# Fitting a nanobody to the helical face of an HPt domain

The chemical problem here is a mixed surface. The target, an HPt domain-containing protein from Devosiaceae, presents helices on which greasy side chains and small glycines and alanines lie beside histidine, glutamine and glutamate. A binder has to cover the nonpolar parts without stranding polar groups away from water.

Target sequence: MAVEPQVQLSQPSPQRPIDRVHLARQCLGDAHLEEEILRLFDTTIATYFDRLKLAESFDDLAANLHAIKGASVGVGAVSVAALARSMEAELRAGRPLRMEQVHDLGMAVEEVRGFIARFLAEAEG

Starting nanobody (VHH): QVQLQESGGGLVQAGGSLRLSCAASGGTLGFFVVAWFRQAPGKAREFAAGINTRTGSTDYEDSVKGRFTISRDNAKNTMYLQMNSLKPEDTAVYYCAAAQFGGDVSDTNEDYYVYWGKGTQVTVSS

The two are predicted to dock like this:
Amino acid sequence: MAVEPQVQLSQPSPQRPIDRVHLARQCLGDAHLEEEILRLFDTTIATYFDRLKLAESFDDLAANLHAIKGASVGVGAVSVAALARSMEAELRAGRPLRMEQVHDLGMAVEEVRGFIARFLAEAEG
Amino acid sequence: QVQLQESGGGLVQAGGSLRLSCAASGGTLGFFVVAWFRQAPGKAREFAAGINTRTGSTDYEDSVKGRFTISRDNAKNTMYLQMNSLKPEDTAVYYCAAAQFGGDVSDTNEDYYVYWGKGTQVTVSS
């Protein structure tokens, strides 16, 4: 088995789980609303991703990806939104989702959920 | 589960008026913008009017300004579109939509809108 050397073109930009400036502006500086929105998003995104993993039709996959994309754009979870948009494009082209795409989306979702957990823990402390 | 349901569409003579309603159920905490889109035959769906749920600010597509008025009744979780001085060009399917977790009335791209109604037909005859 031969392994070819990887050409290192560039490091990807660091992921930003949620754009906090965007979130603060959307909530008009209301810290309680920011917390409520993040709690709701946390449960909502987990639900959508769980439904995506269980979906068996292109229509159900697309509906869940659209929901993930829209919610993520709204809250400022740019990486989740970008992955969901790319996956939605695959379905519109008539191609099934790749396992790597679903895995990458799951990782991005968990990163955002970790950020939310830390944010809410700081708010309680 | 959040659901949006439109009503009030129909056939109307040019110059007439209609009032569309959009009832929301299943929780509205995360709604930042509620909006009407419309899709004329053979055309892309486009933003018509929106209202920011936090500030009450509104925005309208240029072709409907002064004729259409968007409003909300928070107690009923219902949004309205009053359409006056209707023209045949206003013939379209009208969709209620909601942006969740963020957005403003200037965000007219469909990607911002997570929840959509099934649409209501408005037909304006000459």
């Amino acid at each position: 088995m031969a392994v070819e050397p990887q050409v290192q073109l560039s490091q990807p930009s660091p992921q930003r789980p949620i754009d906090r400036v965007h979130l603060a502006r959307q909530c008009l500086g209301d810290a309680h609303l920011e917390e409520e929105i993040l709690r709701l998003f946390d449960t909502t995104i987990a639900t959508y991703f769980d439904r995506l993993k269980l979906a068996e039709s292109f229509d159900d996959l697309a509906a869940n990806l659209h929901a993930i994309k829209g919610a993520s754009v709204g809250v400022g979870a740019v990486s989740v939104a970008a992955l969901a948009r790319s996956m939605e494009a695959e379905l519109r082209a008539g191609r099934p989702l790749r396992m790597e795409q679903v895995h990458d989306l799951g990782m991005a979702v968990e990163e955002v959920r970790g950020f939310i957990a830390r944010f809410l823990a700081e708010a309680e402390g | 589960q959040v659901q949006l349901q439109e009503s009030g569409g129909g056939l109307v003579q040019a110059g007439g008026s209609l009032r569309l309603s959009c009832a929301a159920s299943g929780g509205t905490l995360g709604f930042f913008v509620v909006a009407w889109f419309r899709q004329a035959p053979g055309k892309a769906r486009e933003f018509a009017a929106g209202i920011n749920t936090r500030t009450g600010s509104t925005d309208y597509e240029d072709s409907v300004k002064g004729r259409f008025t968007i409003s909300r009744d928070n107690a009923k979780n219902t949004m309205y579109l009053q359409m006056n001085s209707l023209k045949p060009e206003d013939t379209a399917v009208y969709y209620c939509a909601a942006a969740q977790f963020g957005g403003d009335v200037s965000d007219t791209n469909e990607d911002y809108y997570v929840y959509w109604g099934k649409g209501t037909q408005v037909t304006v005859s000459s």

Every structure and binding outcome below comes from prediction, and none has been measured. Numbering runs sequentially along each chain, without an antibody scheme. Mutations are always in the binder, and each round is compared with the parent, the best design so far.

## Round 1

If Thr28 to Ser, Gly102 to Arg and Gly103 to Leu go in together, the variant is predicted to outperform the starting design. Ser28, in CDR1, makes no steady contact, and neither does the threonine. In CDR3, Gly102 only grazes the target's Gln26 and Gly74, whereas arginine rests against both. Leu103 keeps the glycine's backbone hydrogen bond to Gln26 and adds side-chain contact with the target's Gln26, Cys27, Leu33 and Ile37.

The pose shifts too. The binder's Arg54 and Gln100 gain polar bonds to the target's Glu36 and Tyr48, respectively, while its Phe32 leaves Gln26 and its Phe101 loses a backbone bond to Val75. Filling space that the glycines leave empty is a plausible explanation, though no mutation is isolated. All three carry forward.

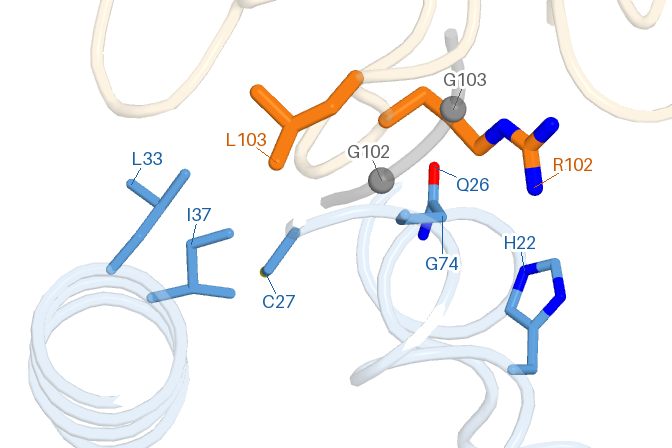
Gly102 to Arg and Gly103 to Leu near the target's Gln26, Cys27, Leu33 and Gly74, with the old binder laid onto the new pose (old side chains gray, new ones orange, target residues blue). Dashes in these pictures mark polar contacts in a single prediction; the description keeps to bonds found in a majority of the models.

## Round 2

Gln100 to Pro, in CDR3, gives a binder that is expected to underperform the parent. Both residues touch the target's Ala71, but only glutamine hydrogen-bonds to its Tyr48. Losing that bond, or restricting the loop's backbone with proline, could account for the drop. Gln100 stays.

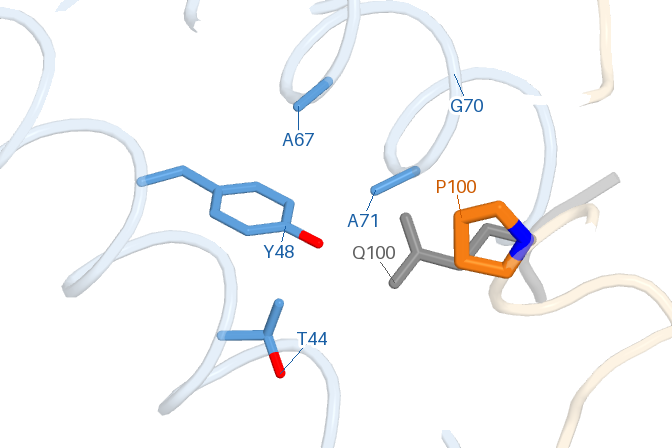
Gln100 to Pro beside the target's Tyr48 and Ala71.

## Round 3

Val114 to Thr, also in CDR3, sends predicted binding up. Valine touches the target's Gly70. Threonine keeps that contact, reaches the target's His66 and forms a backbone hydrogen bond to it. The swap replaces a methyl with a hydroxyl at nearly constant size, so I infer that a small, more polar residue settles better beside this histidine. Thr114 joins the parent.

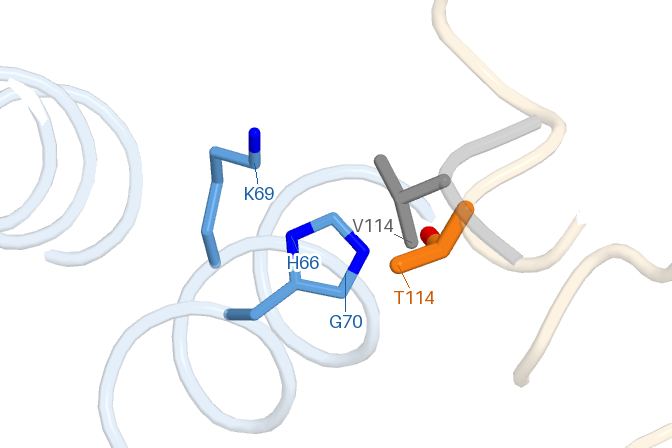
Val114 to Thr beside the target's His66 and Gly70.

## Round 4

Introduce Gly30 to Pro and Phe101 to Asp, and you get a steep decline in predicted binding, with no reliable placement on the target. Gly30 in CDR1 has no steady contact to lose. Phe101 in CDR3, however, covers the target's Leu40, Phe41, Thr44, Ala71, Gly74 and Val75. A carboxylate would be costly to bury in that largely nonpolar patch, although the proline may also disturb CDR1. Neither is kept.

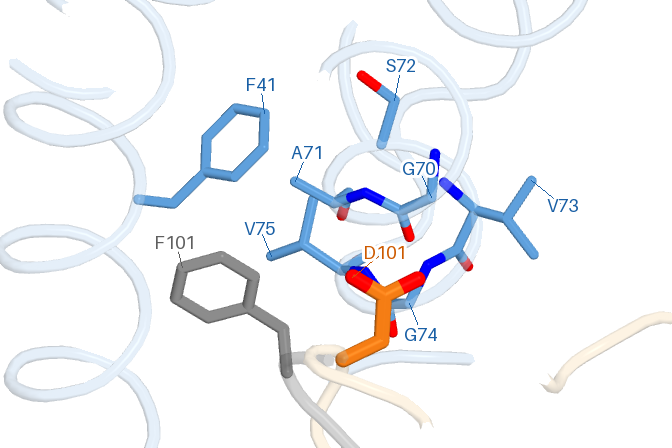
Phe101 to Asp near the target's Phe41, Ala71, Gly74 and Val75, with the variant laid onto the parent's pose.

## Round 5

With Phe101 to Tyr and Thr114 to Val, computed binding comes out much weaker than the parent's. Tyrosine stays in the nonpolar patch and hydrogen-bonds to the target's Thr44 and Leu40 backbone, but it loses Val75 and phenylalanine's backbone bond to Gln26. Val114 gives up the target's His66 and touches Ala67 and Gly70.

Round 3 already shows a cost for valine. The larger drop here suggests that the tyrosine hydroxyl is also unwelcome, despite finding partners. The parent stands.

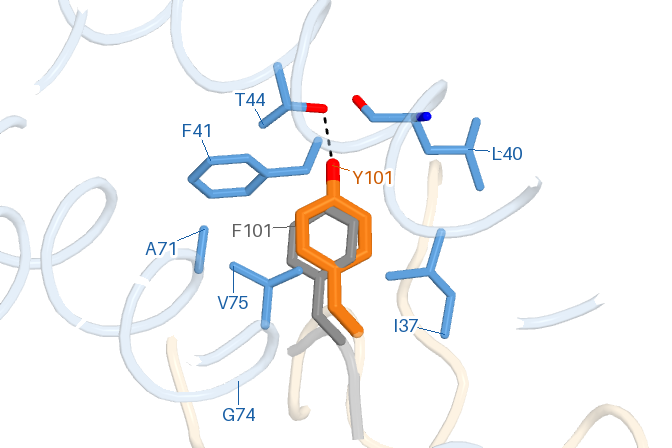
Phe101 to Tyr among the target's Leu40, Phe41, Thr44 and Val75.

## Round 6

The variant carrying Phe32 to Leu, Arg102 to Gly and Thr114 to Val is predicted to engage the target far less strongly, and its position is uncertain. In the parent, Phe32 of CDR1 touches the target's Ile37, Arg102 hydrogen-bonds to its His22, and Thr114 bonds to its His66. All of these are put at risk together, so the blame cannot be divided. The set is dropped.

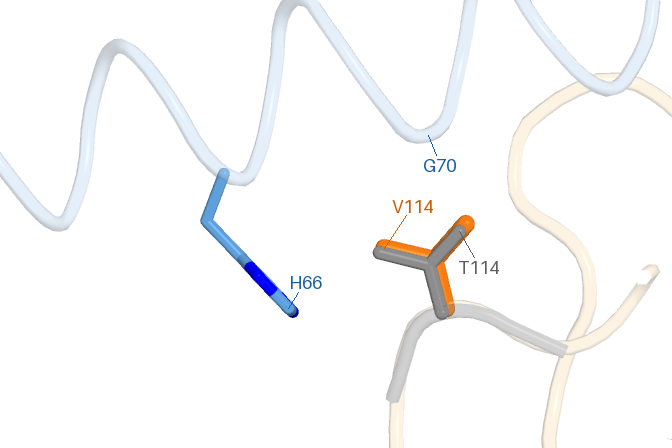
Thr114 to Val near the target's His66 and Gly70, with the variant laid onto the parent's pose.

## Round 7

If Gly30 to Arg goes ahead, the parent is expected to remain the better binder. Glycine makes no steady contact, while arginine forms a salt bridge with the target's Glu36. Elsewhere, though, the binder's Phe32, Gln100 and Thr114 lose their packing against the target's Ile37, Ala71 and His66, respectively. The new charge pair apparently fails to repay that disturbance. Gly30 stays.

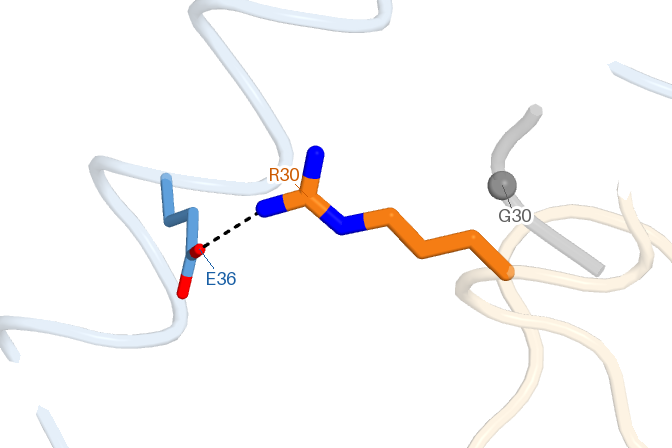
Gly30 to Arg beside the target's Glu36, with the old binder laid onto the new pose.

## Round 8

Leu29 to Phe with Thr114 to Val underperforms the parent in the prediction. Leu29 in CDR1 lies against the target's Leu40, but the bulkier ring finds no steady contact, and Val114 again loses the target's His66. The binder's Phe31 picks up Glu36 and its Tyr115 bonds to Tyr48, while its Phe32 leaves Ile37. Valine alone could explain the decline, so this says little about position 29. Neither mutation carries forward.

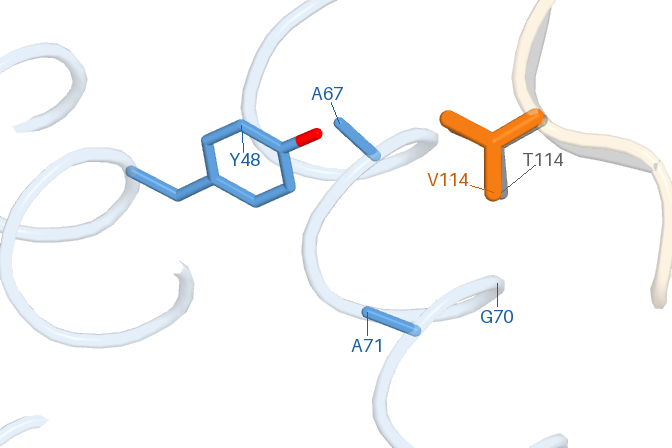
Thr114 to Val near the target's Ala67 and Gly70, with the old binder laid onto the new pose.

## Round 9

Arg102 to Gly and Leu103 to Gly together send predicted binding sharply down, leaving no trustworthy docked structure. They remove the arginine that reaches the target's His22 and Gly74 and the leucine that covers its Cys27, Leu33 and Ile37, and they probably loosen the loop. This supports the value of the pair from round 1 without separating the two. Both side chains are retained.

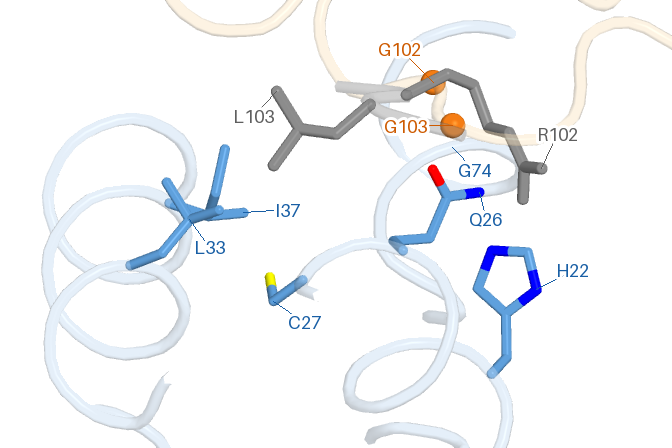
Arg102 to Gly and Leu103 to Gly near the target's His22, Gln26, Cys27 and Leu33.

## Round 10

Introduce Phe32 to Leu, Tyr112 to Lys and Thr114 to Arg, and the expected result is a large decline in binding, with no dependable pose. In the parent, these positions meet the target's Ile37, Val73 and His66, respectively. Long cationic side chains may suit the two CDR3 sites poorly, especially with the target's Lys69 nearby, but the Phe32 change confounds that reading. All are discarded.

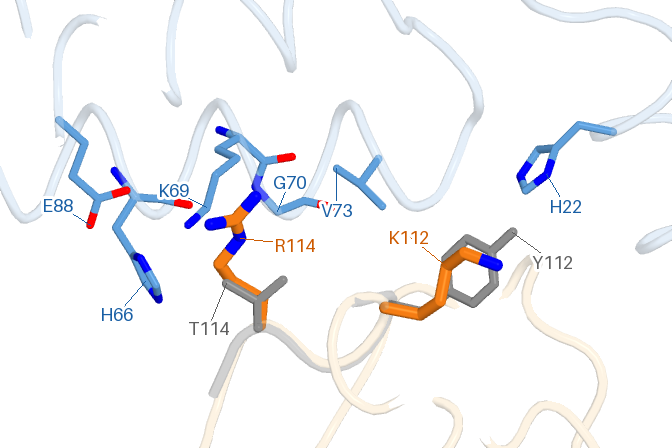
Tyr112 to Lys and Thr114 to Arg near the target's His66, Lys69 and Val73, with the variant laid onto the parent's pose.

## Round 11

With Asn52 to Ser and Phe101 to Leu, modelled binding comes out stronger than the parent's. Position 52 in CDR2 has no steady contact in either form. Leu101 keeps the backbone bond to the target's Gln26 and still meets Leu40, Phe41 and Ala71, while giving up Thr44, Gly74 and Val75. Meanwhile the binder's Phe31 settles against the target's Glu36, Ile37 and Leu40, and its Phe32 leaves Ile37.

Leucine preserves the nonpolar character that aspartate and tyrosine compromise. The gain may come from the rearranged CDR1 contacts, but it cannot be assigned to either mutation alone. Both enter the parent.

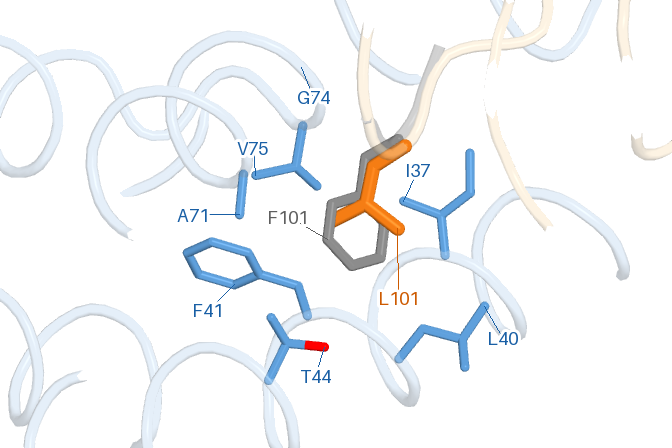
Phe101 to Leu among the target's Leu40, Phe41 and Ala71.

## Round 12

The variant with Phe31 to Ile, Arg102 to Tyr and Asp104 to Ser is computed to bind much less strongly, with no convincing placement. It replaces the ring lying across the target's Glu36, Ile37 and Leu40, the arginine bonded to its His22, and a CDR3 aspartate touching its Gln26. Any of those changes could contribute. The parent is unchanged.

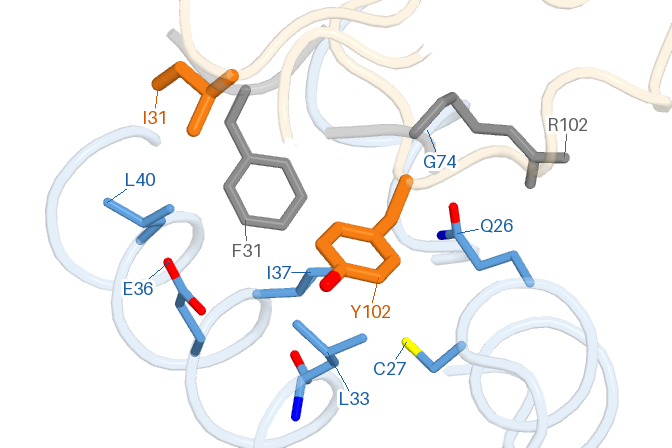
Phe31 to Ile and Arg102 to Tyr near the target's Gln26, Glu36, Ile37 and Leu40, with the variant laid onto the parent's pose.

## Round 13

If Arg54 to Gly and Leu101 to Phe go ahead, the variant is predicted to roughly match the parent. Glycine in CDR2 forfeits the salt bridge with the target's Glu36, while Phe101 spreads farther, adding the target's Ile37, Thr44, Gly74 and Val75. The effects may cancel, or both may be small. Either way, the patch seems to accept both hydrocarbon side chains. The parent keeps Arg54 and Leu101.

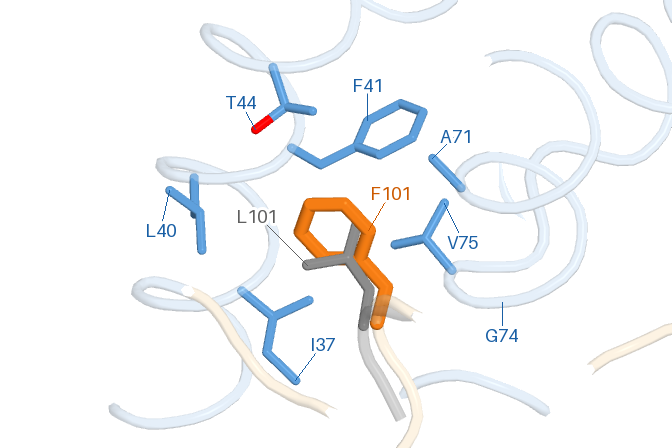
Leu101 to Phe among the target's Ile37, Leu40, Phe41 and Val75.

## Round 14

Combining Phe31 to Met, Arg102 to Ser and Asp111 to Phe gives a binder expected to fall far short of the parent, and its pose is unresolved. Asp111 in CDR3 only brushes the target's Val73. The likelier costs are losing the Phe31 ring and shortening residue 102, probably beyond reach of the target's His22, though neither is isolated. None is kept.

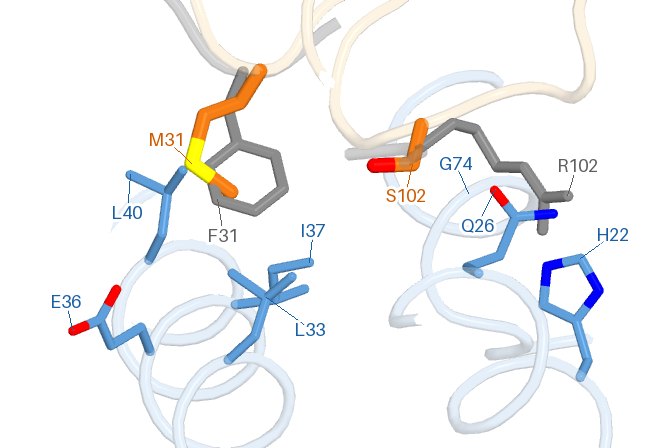
Phe31 to Met and Arg102 to Ser near the target's His22, Gln26, Ile37 and Leu40.

## Round 15

Arg102 to Ala plus Tyr115 to Phe takes predicted binding a long way down. Alanine loses the target's His22 and Gly74 and merely skims Gln26. The binder's Leu101 also loses its backbone bond to Gln26, and its Tyr112 leaves the target's Val73. Phe115 in CDR3 actually makes fuller contact with the target's His66 and Ala67 than tyrosine does, which points suspicion toward the missing arginine. The parent stands.

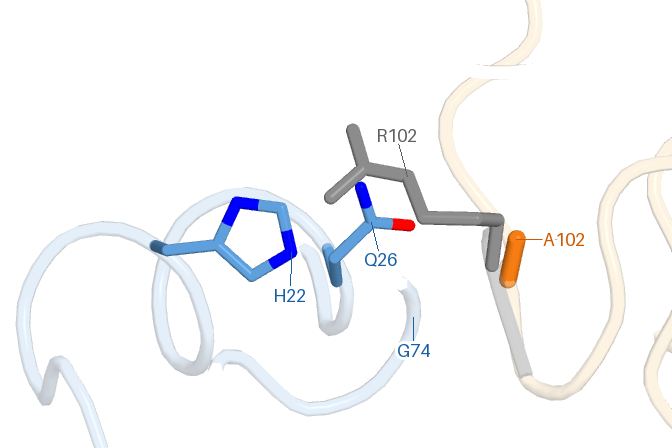
Arg102 to Ala near the target's His22, Gln26 and Gly74.

## Round 16

Introduce Arg102 to Thr, Thr114 to Leu and Tyr115 to Trp, and computed binding falls heavily, with no credible arrangement of the complex. The arginine that bonds to the target's His22 is gone, and larger hydrophobic residues replace the two beside its His66. Crowding is possible, but there are no reliable new contacts to confirm it. Nothing carries forward.

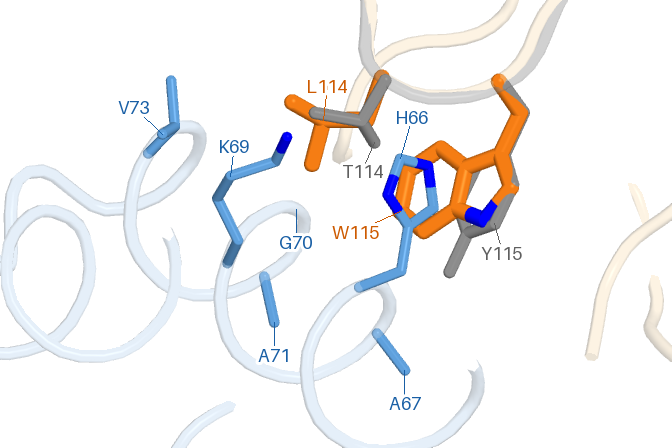
Thr114 to Leu and Tyr115 to Trp near the target's His66, Ala67 and Gly70, with the variant laid onto the parent's pose.

## Round 17

With Phe31 to Leu and Arg102 to Met, predicted binding comes out far weaker. Leu31 retains the target's Glu36 and Leu40 but misses Ile37. Methionine preserves arginine's contact with the target's Gln26 and Gly74, yet makes no hydrogen bond to His22. The binder's Tyr112 also leaves His22, and its Asp104 gains a backbone bond to Gln26 as Leu101 loses one. Length alone may be insufficient at 102, although the smaller residue at 31 could share the blame. Neither is adopted.

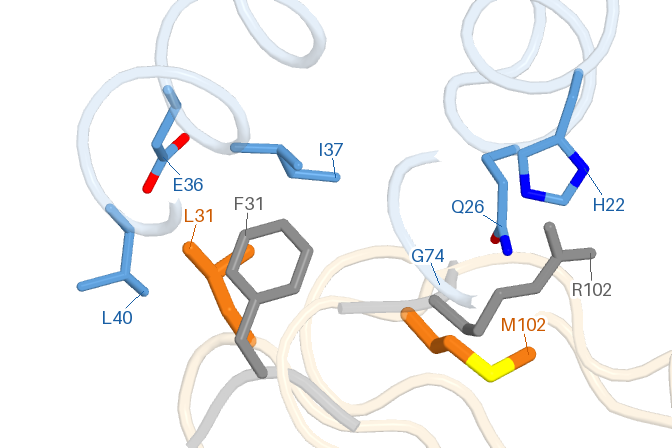
Phe31 to Leu and Arg102 to Met near the target's His22, Gln26, Ile37 and Leu40.

## What this target wants

The best design is the round 11 variant, carrying Ser28, Ser52, Leu101, Arg102, Leu103 and Thr114. It has a confidently modelled interface and is predicted to bind far better than the starting nanobody.

Final sequence: QVQLQESGGGLVQAGGSLRLSCAASGGSLGFFVVAWFRQAPGKAREFAAGISTRTGSTDYEDSVKGRFTISRDNAKNTMYLQMNSLKPEDTAVYYCAAAQLRLDVSDTNEDYYTYWGKGTQVTVSS

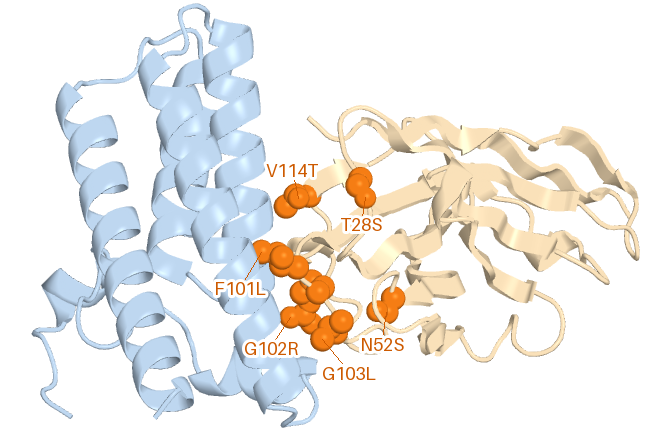
The whole final complex, with the target pale blue, the binder pale orange and side chains that differ from the start shown as orange spheres.

The predictions favor an interface led by CDR3. Binder position 101 suits leucine or phenylalanine against the target's Leu40, Phe41 and Ala71. Leu103 covers the target's Cys27 and Leu33, and the backbones of both 101 and 103 bond to its Gln26. Between them, arginine at 102 supplies reach and a polar tip for the target's His22. Every variant lacking it after round 1 fares far worse, though always with other mutations present.

Around that core, the models prefer threonine to valine at 114, beside the target's His66, and glutamine to proline at 100. They also support keeping Phe31 over the target's Ile37 and Leu40 and Tyr112 against its His22 and Val73, on less direct evidence.

They argue against polar or charged groups at 101, stripping 102 and 103 back to glycine and, more tentatively, bulk at 114. Be wary too of adding a salt bridge or hydrogen bond at the expense of existing contacts, since both Arg30 and Tyr101 find new partners in designs predicted to bind less well.